Scientist: How does an antibody grip a surface crowded with lysines, where the other handholds are a few aromatic rings and stretches of exposed backbone? That is the problem posed by this bacterial FlgD/Vpr Ig-like domain-containing protein.

The target sequence is: MKLSNYPNPFNPATTISFSVTQTSSFVNLDIYNIKGQKVKQLISDQLSAGQRTVIWNGTDDNGKSVSSGIYFYKLKTANFEKTKKMIFLK

The starting antibody Fv is: VH: EVQLVESGGGLVQPGRSLRLSCAASGFTFSDYEMHWARQVPGKGLEWVSGIDLMGISKEYADSVKGRFAMSRDNAKNSLYLEMNSLRTEDTALYYCAKEIGSTGDSDDYSLDVWGQGTTVTVSS VL: DIQMTQSPSSLSASVGDRVTITCRASQSIDNYLSWYQQKPGKAPKLLINSEGTLESGVPPWFSGSGSGTDFTLTISSLQPEDFATYYCQQVKTSRYTFGQGTKVEIK

Predicted complex (target, then binder):
Amino acid sequence: MKLSNYPNPFNPATTISFSVTQTSSFVNLDIYNIKGQKVKQLISDQLSAGQRTVIWNGTDDNGKSVSSGIYFYKLKTANFEKTKKMIFLK
Amino acid sequence: EVQLVESGGGLVQPGRSLRLSCAASGFTFSDYEMHWARQVPGKGLEWVSGIDLMGISKEYADSVKGRFAMSRDNAKNSLYLEMNSLRTEDTALYYCAKEIGSTGDSDDYSLDVWGQGTTVTVSS
Amino acid sequence: DIQMTQSPSSLSASVGDRVTITCRASQSIDNYLSWYQQKPGKAPKLLINSEGTLESGVPPWFSGSGSGTDFTLTISSLQPEDFATYYCQQVKTSRYTFGQGTKVEIK
């Protein structure tokens, strides 16, 4: 299963792509800063199998723009959990 | 030169604790997920635990869950395994291993670099 | 957890022989399987990554095939340096699991 974002580095937005391989799975997709603090929850929902995309526009859960730097996106499903790095350049 | 060097192994009694360290060099440690594996002498490999780039998401084999705690210090290029409530079946050579770095489109989660291991013996 | 079953547990072969080792997963792991070689007293060495690519420095007489549940490591012409134990590992789920290993010995 692919988990990736494009563009990288990005300004102001990147598309995160992933697959749900189970018929149905609860999915969390969260953004963290380099201190490990969650800055955005992009997905928290039950999803059916299939290829998915979601956009992150460099804002936190309050809609406030975050600073330039290294960020991590973490995908968690019933049987898969991976973290990848991306670079936001304002 | 990419290297992983484990330390902290030894002989301990059942029920005691031990802390393993793995020193990483020759690569940007914070870019890679890291793993522990073990091997009972004369037996096969067993995956023990894994930790993400941030040190927040951790997974453990059922045989060690609740007893072992994995951590990393990215500023010190170091990986740790705290082993509590040790049992005789935890006797093994313990390896740290680096996952292949996947940036962008790669889905390769293989363990491409291994240390030489540190021996843990749990015996009364 | 996904069980990985290797076959055979051991085999004896001569230099130049074609050797096949199979690995079966208890459920589909798509293509997320890696192969490792381990010589006595040494750390495991990655041979074939989970994209099916030979790692740098691995001889061209190694190959991997399969997807889903059934995978094969082939050594097309066994060399003296290839007598070792071979492991498969699934890396599809976050709780990686190894096969039990296949020891390849000199006949």

Colleague: The structures and outcomes here are all computational predictions, scored by a model rather than measured in the lab. Numbering runs sequentially along each chain, and each mutant is built on and compared with the best design so far.

Scientist: What does heavy-chain Glu33→Leu do, in CDR-H1?

Colleague: The modelled interface deteriorates sharply, and the antibody cannot be placed with confidence. Glu33 forms a salt bridge with target Lys82 and a hydrogen bond to the target Thr83 backbone. Leucine's side chain can make neither, which probably explains the loss.

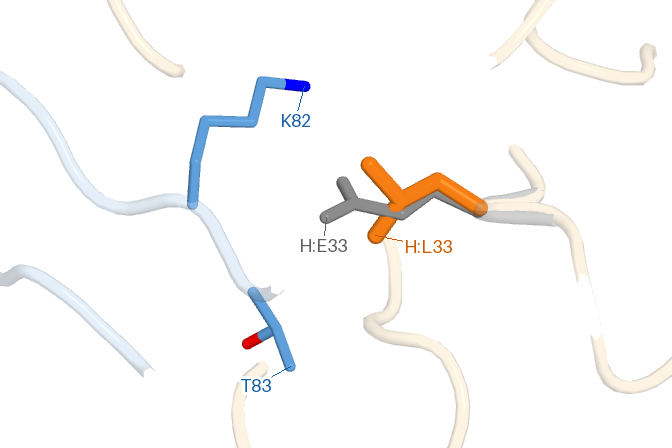
Heavy-chain Glu33→Leu is overlaid on the earlier pose beside target Lys82 and Thr83, with the old side chain gray, the new one orange and target residues blue. These views use one predicted model apiece and draw its polar contacts as dashes; the discussion ignores those that don't recur across predictions.

Scientist: And heavy-chain Leu53→Ile/Glu59→Asp/Asp107→Thr with light-chain Ser94→Leu?

Colleague: That mutant is inferior by the score. Ile53 still rests against target Phe72 and Thr83, and Asp59 withdraws from the like charge of target Glu81. However, Thr107 loses a hydrogen bond to the target Lys2 backbone, and Leu94 gives up those to the backbone of target Asn79 and Glu81. These lost bonds may be the cost.

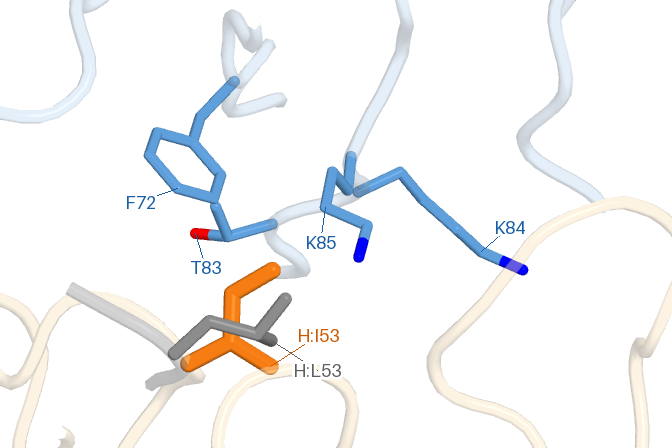
Heavy-chain Leu53→Ile is shown with target Phe72, Thr83, Lys84 and Lys85.

Scientist: What about light-chain Lys92→Glu, in CDR-L3?

Colleague: The modelled interface improves, making this the best design so far. Lys92 only grazes the target, whereas Glu92 lies against target Met1 and hydrogen-bonds to its backbone. An acid plausibly suits the target's positively charged amino-terminal end better than another lysine does.

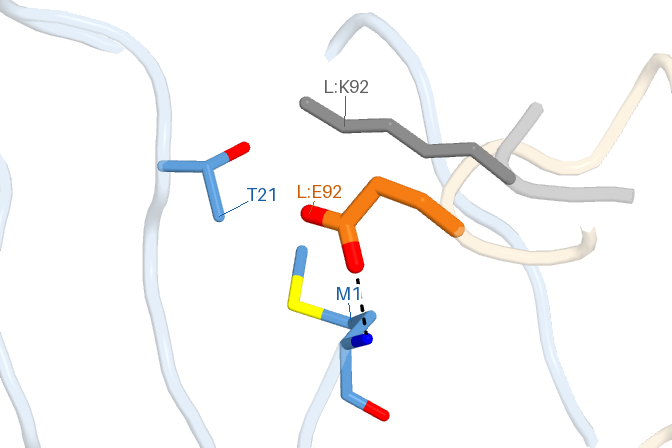
Light-chain Lys92→Glu is shown with target Met1 and Thr21.

Scientist: How does heavy-chain Thr103→Val with light-chain Tyr32→Phe fare?

Colleague: The score is essentially unchanged, so neither substitution is kept. Heavy-chain position 103 skims the target either way. Light-chain Phe32 loses tyrosine's hydrogen bonds to the backbone of target Met1 and Lys2 but packs against both residues, suggesting that the hydroxyl is dispensable.

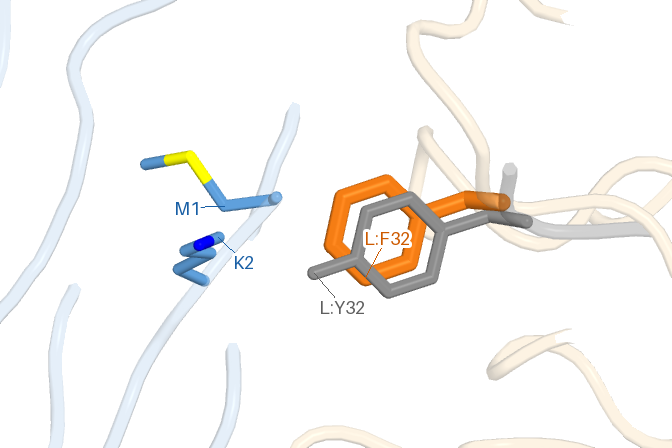
Light-chain Tyr32→Phe is shown with target Met1 and Lys2.

Scientist: What happens with light-chain Ser94→Trp?

Colleague: Here the modelled interface deteriorates. Tryptophan packs against target Glu81 and still bonds to its backbone, but serine's backbone pairing with target Asn79 disappears, as does the bond from light-chain Glu92 to target Met1. The loop seems to fit this strand edge better with serine.

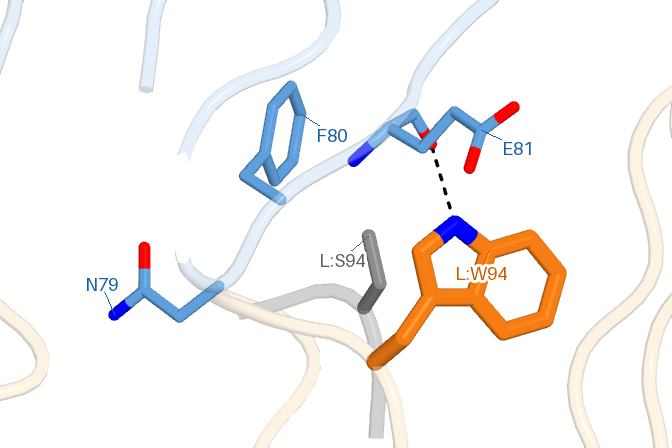
Light-chain Ser94→Trp is shown with target Asn79, Phe80 and Glu81.

Scientist: And heavy-chain Asp52→Asn/Leu53→Asn/Tyr109→Asp with light-chain Ser94→Asn?

Colleague: It is far inferior by the score, with no reliable binding position predicted. In the best design so far, Asp52 bonds to target Thr83, Leu53 covers target Phe72, Tyr109 lies against target Phe80 and Lys82, and Ser94 pairs with target Asn79. Replacing two hydrophobic side chains with small polar ones may remove essential packing, but no single substitution can be blamed.

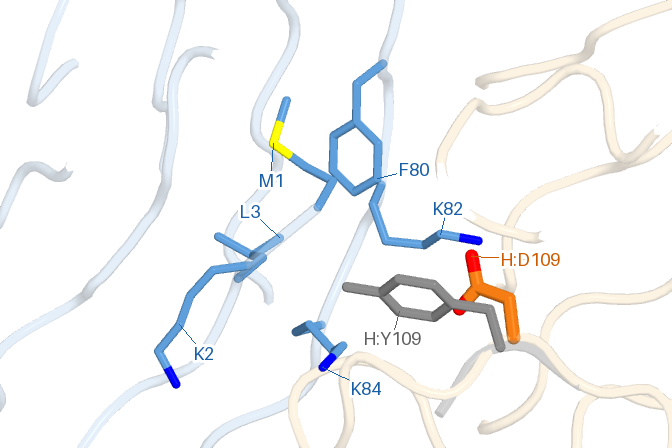
Heavy-chain Tyr109→Asp is overlaid on the earlier pose beside target Met1, Lys2, Leu3, Phe80, Lys82 and Lys84.

Scientist: What of heavy-chain Ser57→Gly/Gly104→Asp with light-chain Glu92→Leu/Ser94→Tyr?

Colleague: The modelled interface deteriorates greatly. Gly57 lacks the hydroxyl that bonds to target Lys74 and Glu81, Leu92 loses the bond to target Met1, and Tyr94 loses both bonds to the target backbone. Asp104, like the glycine, makes only glancing contact. A new salt bridge from heavy-chain Asp105 to target Lys2 apparently cannot compensate.

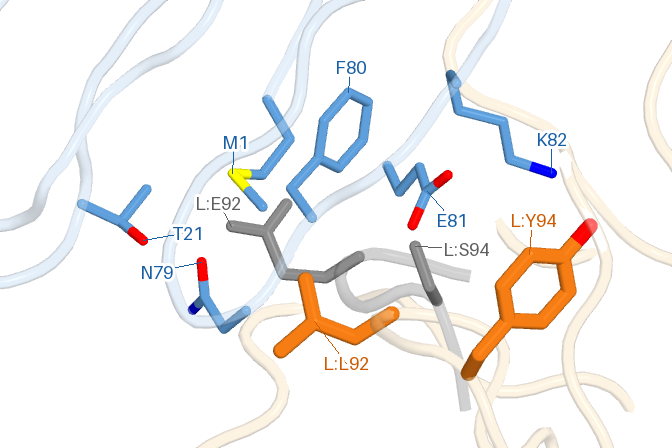
Light-chain Glu92→Leu/Ser94→Tyr is shown with target Met1, Thr21 and Asn79 through Lys82.

Scientist: How about heavy-chain Ile56→Thr/Leu111→Met?

Colleague: This pair is superior by the score, and both are carried forward. In CDR-H2, Ile56 merely brushes target Lys74, while Thr56 hydrogen-bonds to it, and heavy-chain Asp52 gains a salt bridge to the same lysine. Position 111 has no lasting target contact either way. Polar partners for the lysine are the likelier explanation, though the substitutions are not separated.

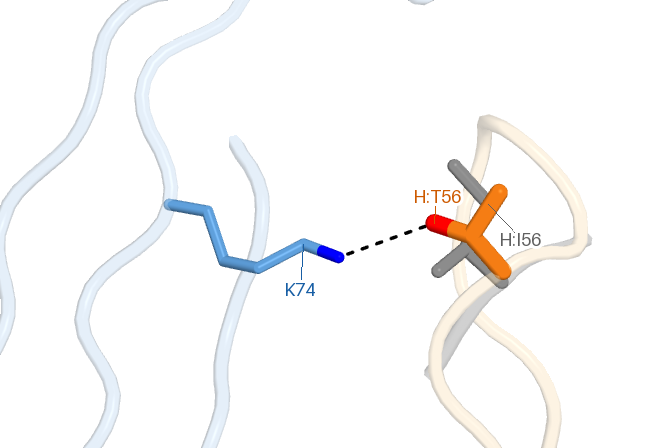
Heavy-chain Ile56→Thr is shown with target Lys74.

Scientist: And heavy-chain Asp31→Ser/Gly101→Ser with light-chain Glu92→Lys/Ser94→Arg?

Colleague: By the score, it is much inferior. Ser31 reduces a salt bridge with target Lys85 to a hydrogen bond, Ser101 loses a backbone bond to target Lys84, and Lys92 loses bonds to target Met1 and Thr21. Arg94 trades its bonds to the target backbone for a salt bridge with target Glu81. The shift toward positive charge probably also suits this lysine-rich face poorly.

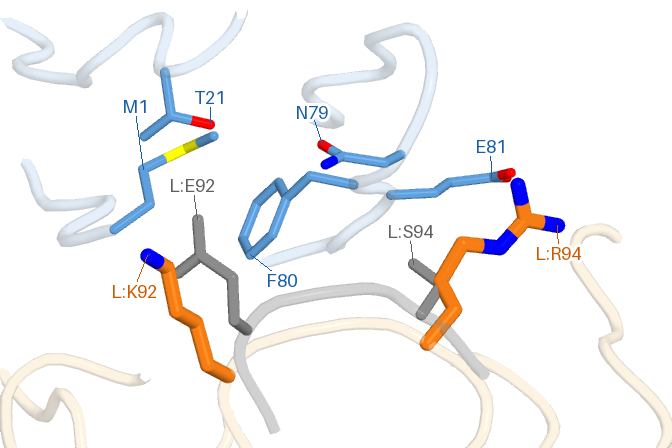
Light-chain Glu92→Lys/Ser94→Arg is shown with target Met1, Thr21, Asn79, Phe80 and Glu81.

Scientist: What does heavy-chain Gly101→Thr with light-chain Glu55→Gln give?

Colleague: The modelled interface holds about level, and the best design so far stays. Thr101 loses glycine's backbone bond to target Lys84, but heavy-chain Gly104 and Tyr109 gain bonds to the backbone of target Lys85 and Leu3, respectively, perhaps offsetting it. Light-chain position 55 has no stable contact before or after.

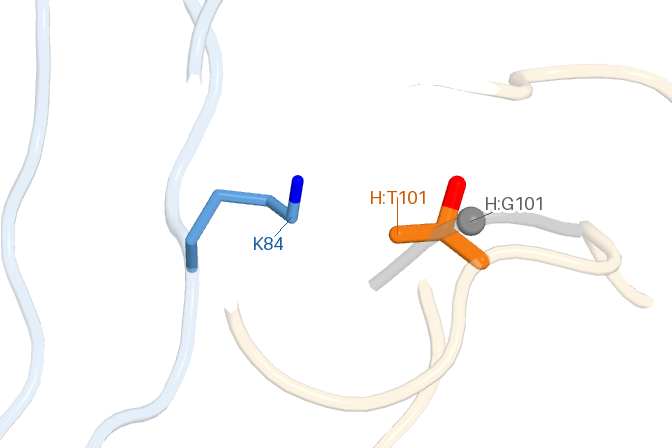
Heavy-chain Gly101→Thr is shown with target Lys84.

Scientist: And heavy-chain Ser57→Arg/Gly101→Glu/Asp105→Glu/Tyr109→Trp?

Colleague: The result is inferior by the score. Arg57 loses serine's bond to target Lys74 and brings positive charge near target Lys82. Glu101 loses the bond to target Lys84, and Glu105 exchanges a bond to target Ser4 for packing against target Tyr6. Trp109 reaches target Leu3 and Lys84, but the added packing seemingly does not repay the disturbed polar contacts.

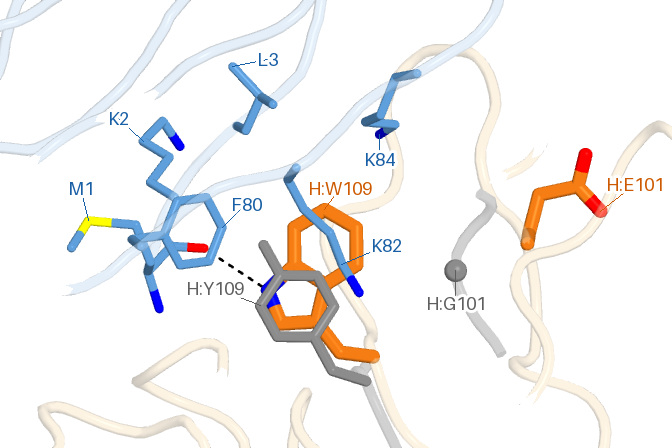
Heavy-chain Tyr109→Trp/Gly101→Glu is shown with target Met1, Lys2, Leu3, Phe80, Lys82 and Lys84.

Scientist: What about heavy-chain Thr103→Ser/Asp108→Asn with light-chain Asn31→Lys/Glu55→Gln?

Colleague: The modelled interface improves, and all four join the best design so far. Their own contacts do not explain it: position 103 touches the target only lightly, and the others make no steady contact before or after. Elsewhere in CDR-H3, Gly104 gains backbone pairing with target Lys85, Asp105 packs against target Asn8, and Tyr109 bonds to the target Leu3 backbone, although heavy-chain Asp52 loses its salt bridge. The loop may sit better, but no one substitution can be credited.

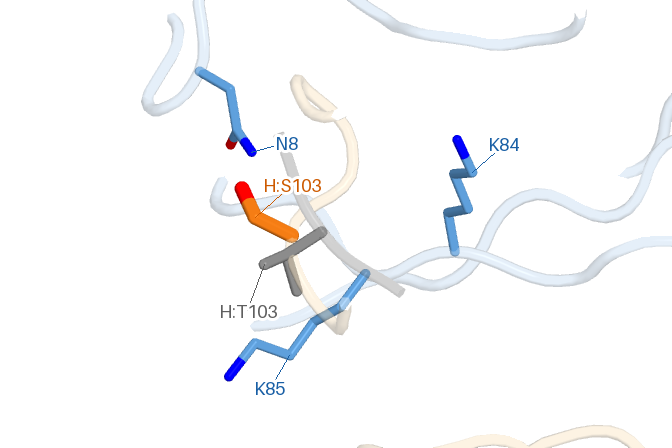
Heavy-chain Thr103→Ser is shown with target Asn8, Lys84 and Lys85.

Scientist: How does heavy-chain Glu99→Ala/Ser103→Thr/Ser106→Arg with light-chain Ser94→Arg do?

Colleague: There is a large deterioration in the modelled interface. Ala99 loses a faint contact with target Lys82, Thr103 packs against target Lys85, and Arg106 keeps the backbone bond to target Lys84. Arg94 again swaps bonds to the target backbone for a salt bridge, while heavy-chain Gly104 loses bonds to target Tyr73 and Lys85. Lost backbone pairing and added positive charge could both contribute.

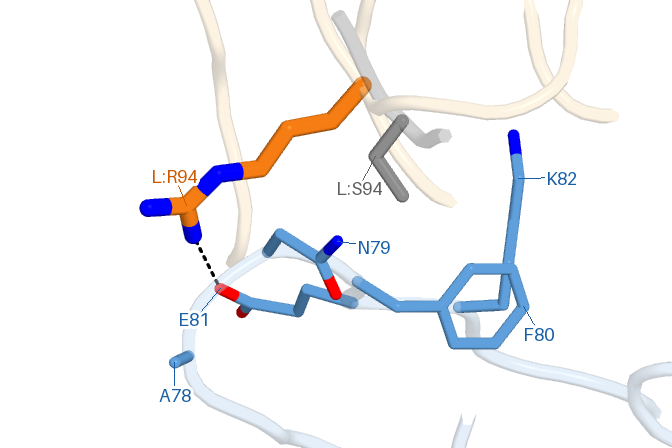
Light-chain Ser94→Arg is shown with target Ala78 through Lys82.

Scientist: And heavy-chain Gly104→Thr by itself?

Colleague: That is far inferior by the score. The Gly104 backbone pairs with the backbone of target Asn5 and Lys85 and bonds to target Tyr73. Threonine keeps none of these bonds, and neighbouring heavy-chain Ser103 pairs with target Lys85 instead. Glycine probably permits a close approach or backbone bend that a side chain obstructs.

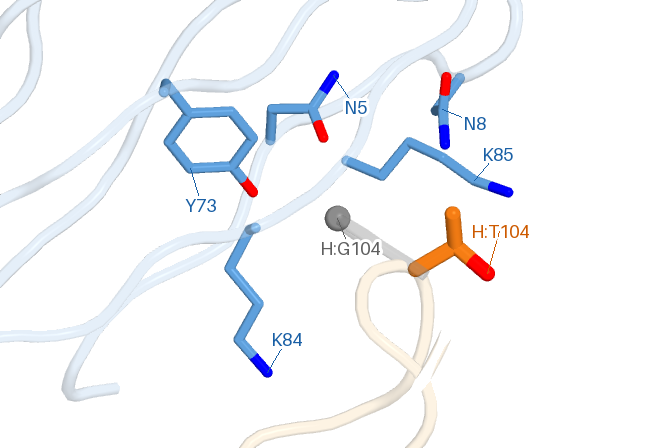
Heavy-chain Gly104→Thr is shown with target Asn5, Asn8, Tyr73, Lys84 and Lys85.

Scientist: What comes of heavy-chain Ser57→Ile/Glu59→Asp/Gly104→Ala with light-chain Ser94→Gly?

Colleague: The modelled interface deteriorates severely. Ile57 touches target Lys74 and Glu81 without bonding to them, and Asp59 again withdraws from target Glu81. Even alanine at 104 loses glycine's three partners. Gly94 also loses serine's bonds to the target backbone, so smallness alone seems insufficient there.

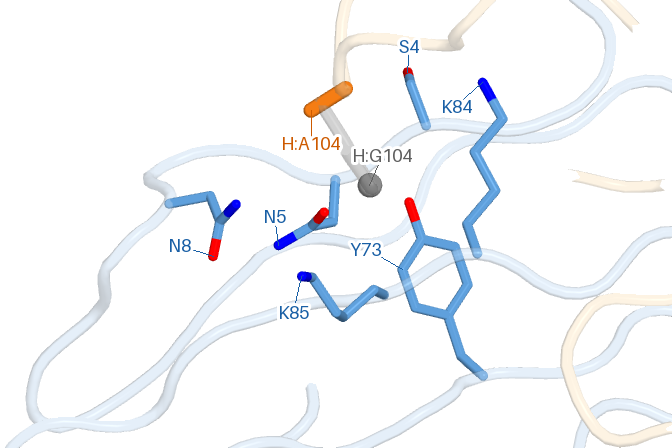
Heavy-chain Gly104→Ala is shown with target Ser4, Asn5, Asn8, Tyr73, Lys84 and Lys85.

Scientist: And heavy-chain Met54→Tyr/Gly104→Trp?

Colleague: By the score, this mutant is greatly inferior. Met54 nestles against target Tyr32, Phe72 and Thr83, whereas Tyr54 retains only Phe72, which heavy-chain Leu53 now leaves. Trp104 packs against target Ile70, Lys85, Met86 and Ile87 but forfeits glycine's backbone bonds. The rings appear to displace a closer fit.

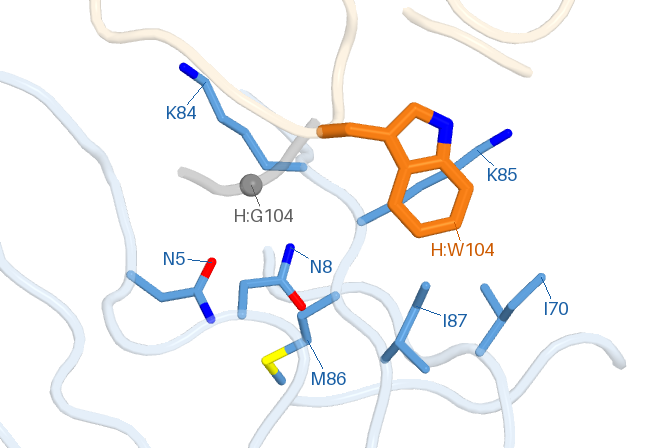
Heavy-chain Gly104→Trp is shown with target Asn5, Asn8, Ile70 and Lys84 through Ile87.

Scientist: What does light-chain Thr93→Ile do?

Colleague: The modelled interface deteriorates steeply. Both side chains pack against target Asn79, so the local contact does not explain it. Farther away, heavy-chain Asp105, Asp107 and Tyr109 lose contacts with target Asn8, Leu3 and Lys84, respectively, while heavy-chain Glu33 and Asp52 regain polar ones. A subtle shift of the whole antibody is possible.

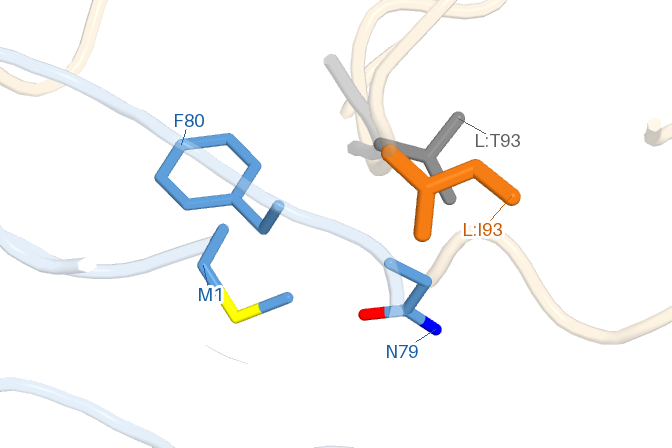
Light-chain Thr93→Ile is shown with target Met1, Asn79 and Phe80.

Scientist: Which design is best overall, then?

Colleague: The one combining heavy-chain Ile56→Thr/Thr103→Ser/Asp108→Asn/Leu111→Met with light-chain Asn31→Lys/Glu55→Gln/Lys92→Glu. It is far superior to the start by the score, and its interface is predicted with confidence.

Its sequence is: VH: EVQLVESGGGLVQPGRSLRLSCAASGFTFSDYEMHWARQVPGKGLEWVSGIDLMGTSKEYADSVKGRFAMSRDNAKNSLYLEMNSLRTEDTALYYCAKEIGSSGDSDNYSMDVWGQGTTVTVSS VL: DIQMTQSPSSLSASVGDRVTITCRASQSIDKYLSWYQQKPGKAPKLLINSEGTLQSGVPPWFSGSGSGTDFTLTISSLQPEDFATYYCQQVETSRYTFGQGTKVEIK

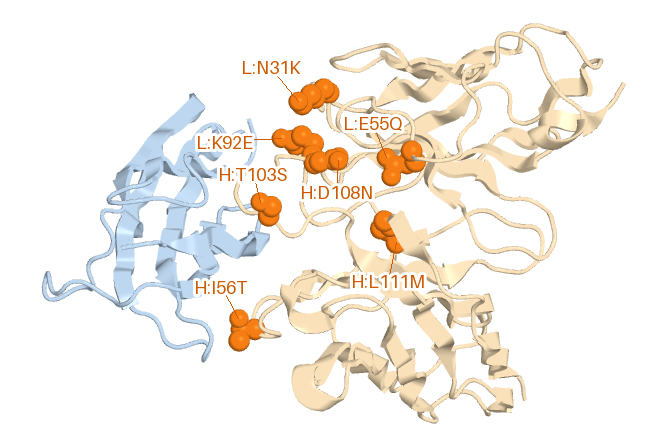
The whole final complex shows the target in pale blue and the antibody in pale orange, with side chains that differ from the start as orange spheres.

Scientist: So what does this target want from a binder?

Colleague: The predictions favor acids placed against its lysines: heavy-chain Glu33 at target Lys82, light-chain Glu92 at target Lys2 and, with less direct evidence, heavy-chain Asp31 at target Lys85. Small hydroxyl side chains at heavy-chain 56 and 57 suit target Lys74. Heavy-chain Leu53 and Met54 cover target Phe72, and heavy-chain Tyr109 lies across target Phe80 and Lys82, though these positions change only in combinations.

The predictions also favor close backbone pairing, through glycine at heavy-chain 104 and serine at light-chain 94, with threonine kept at light-chain 93. They weigh against adding bulk at those three positions, replacing the polar anchors with hydrophobic residues, and pointing extra positive charge at this lysine-rich face.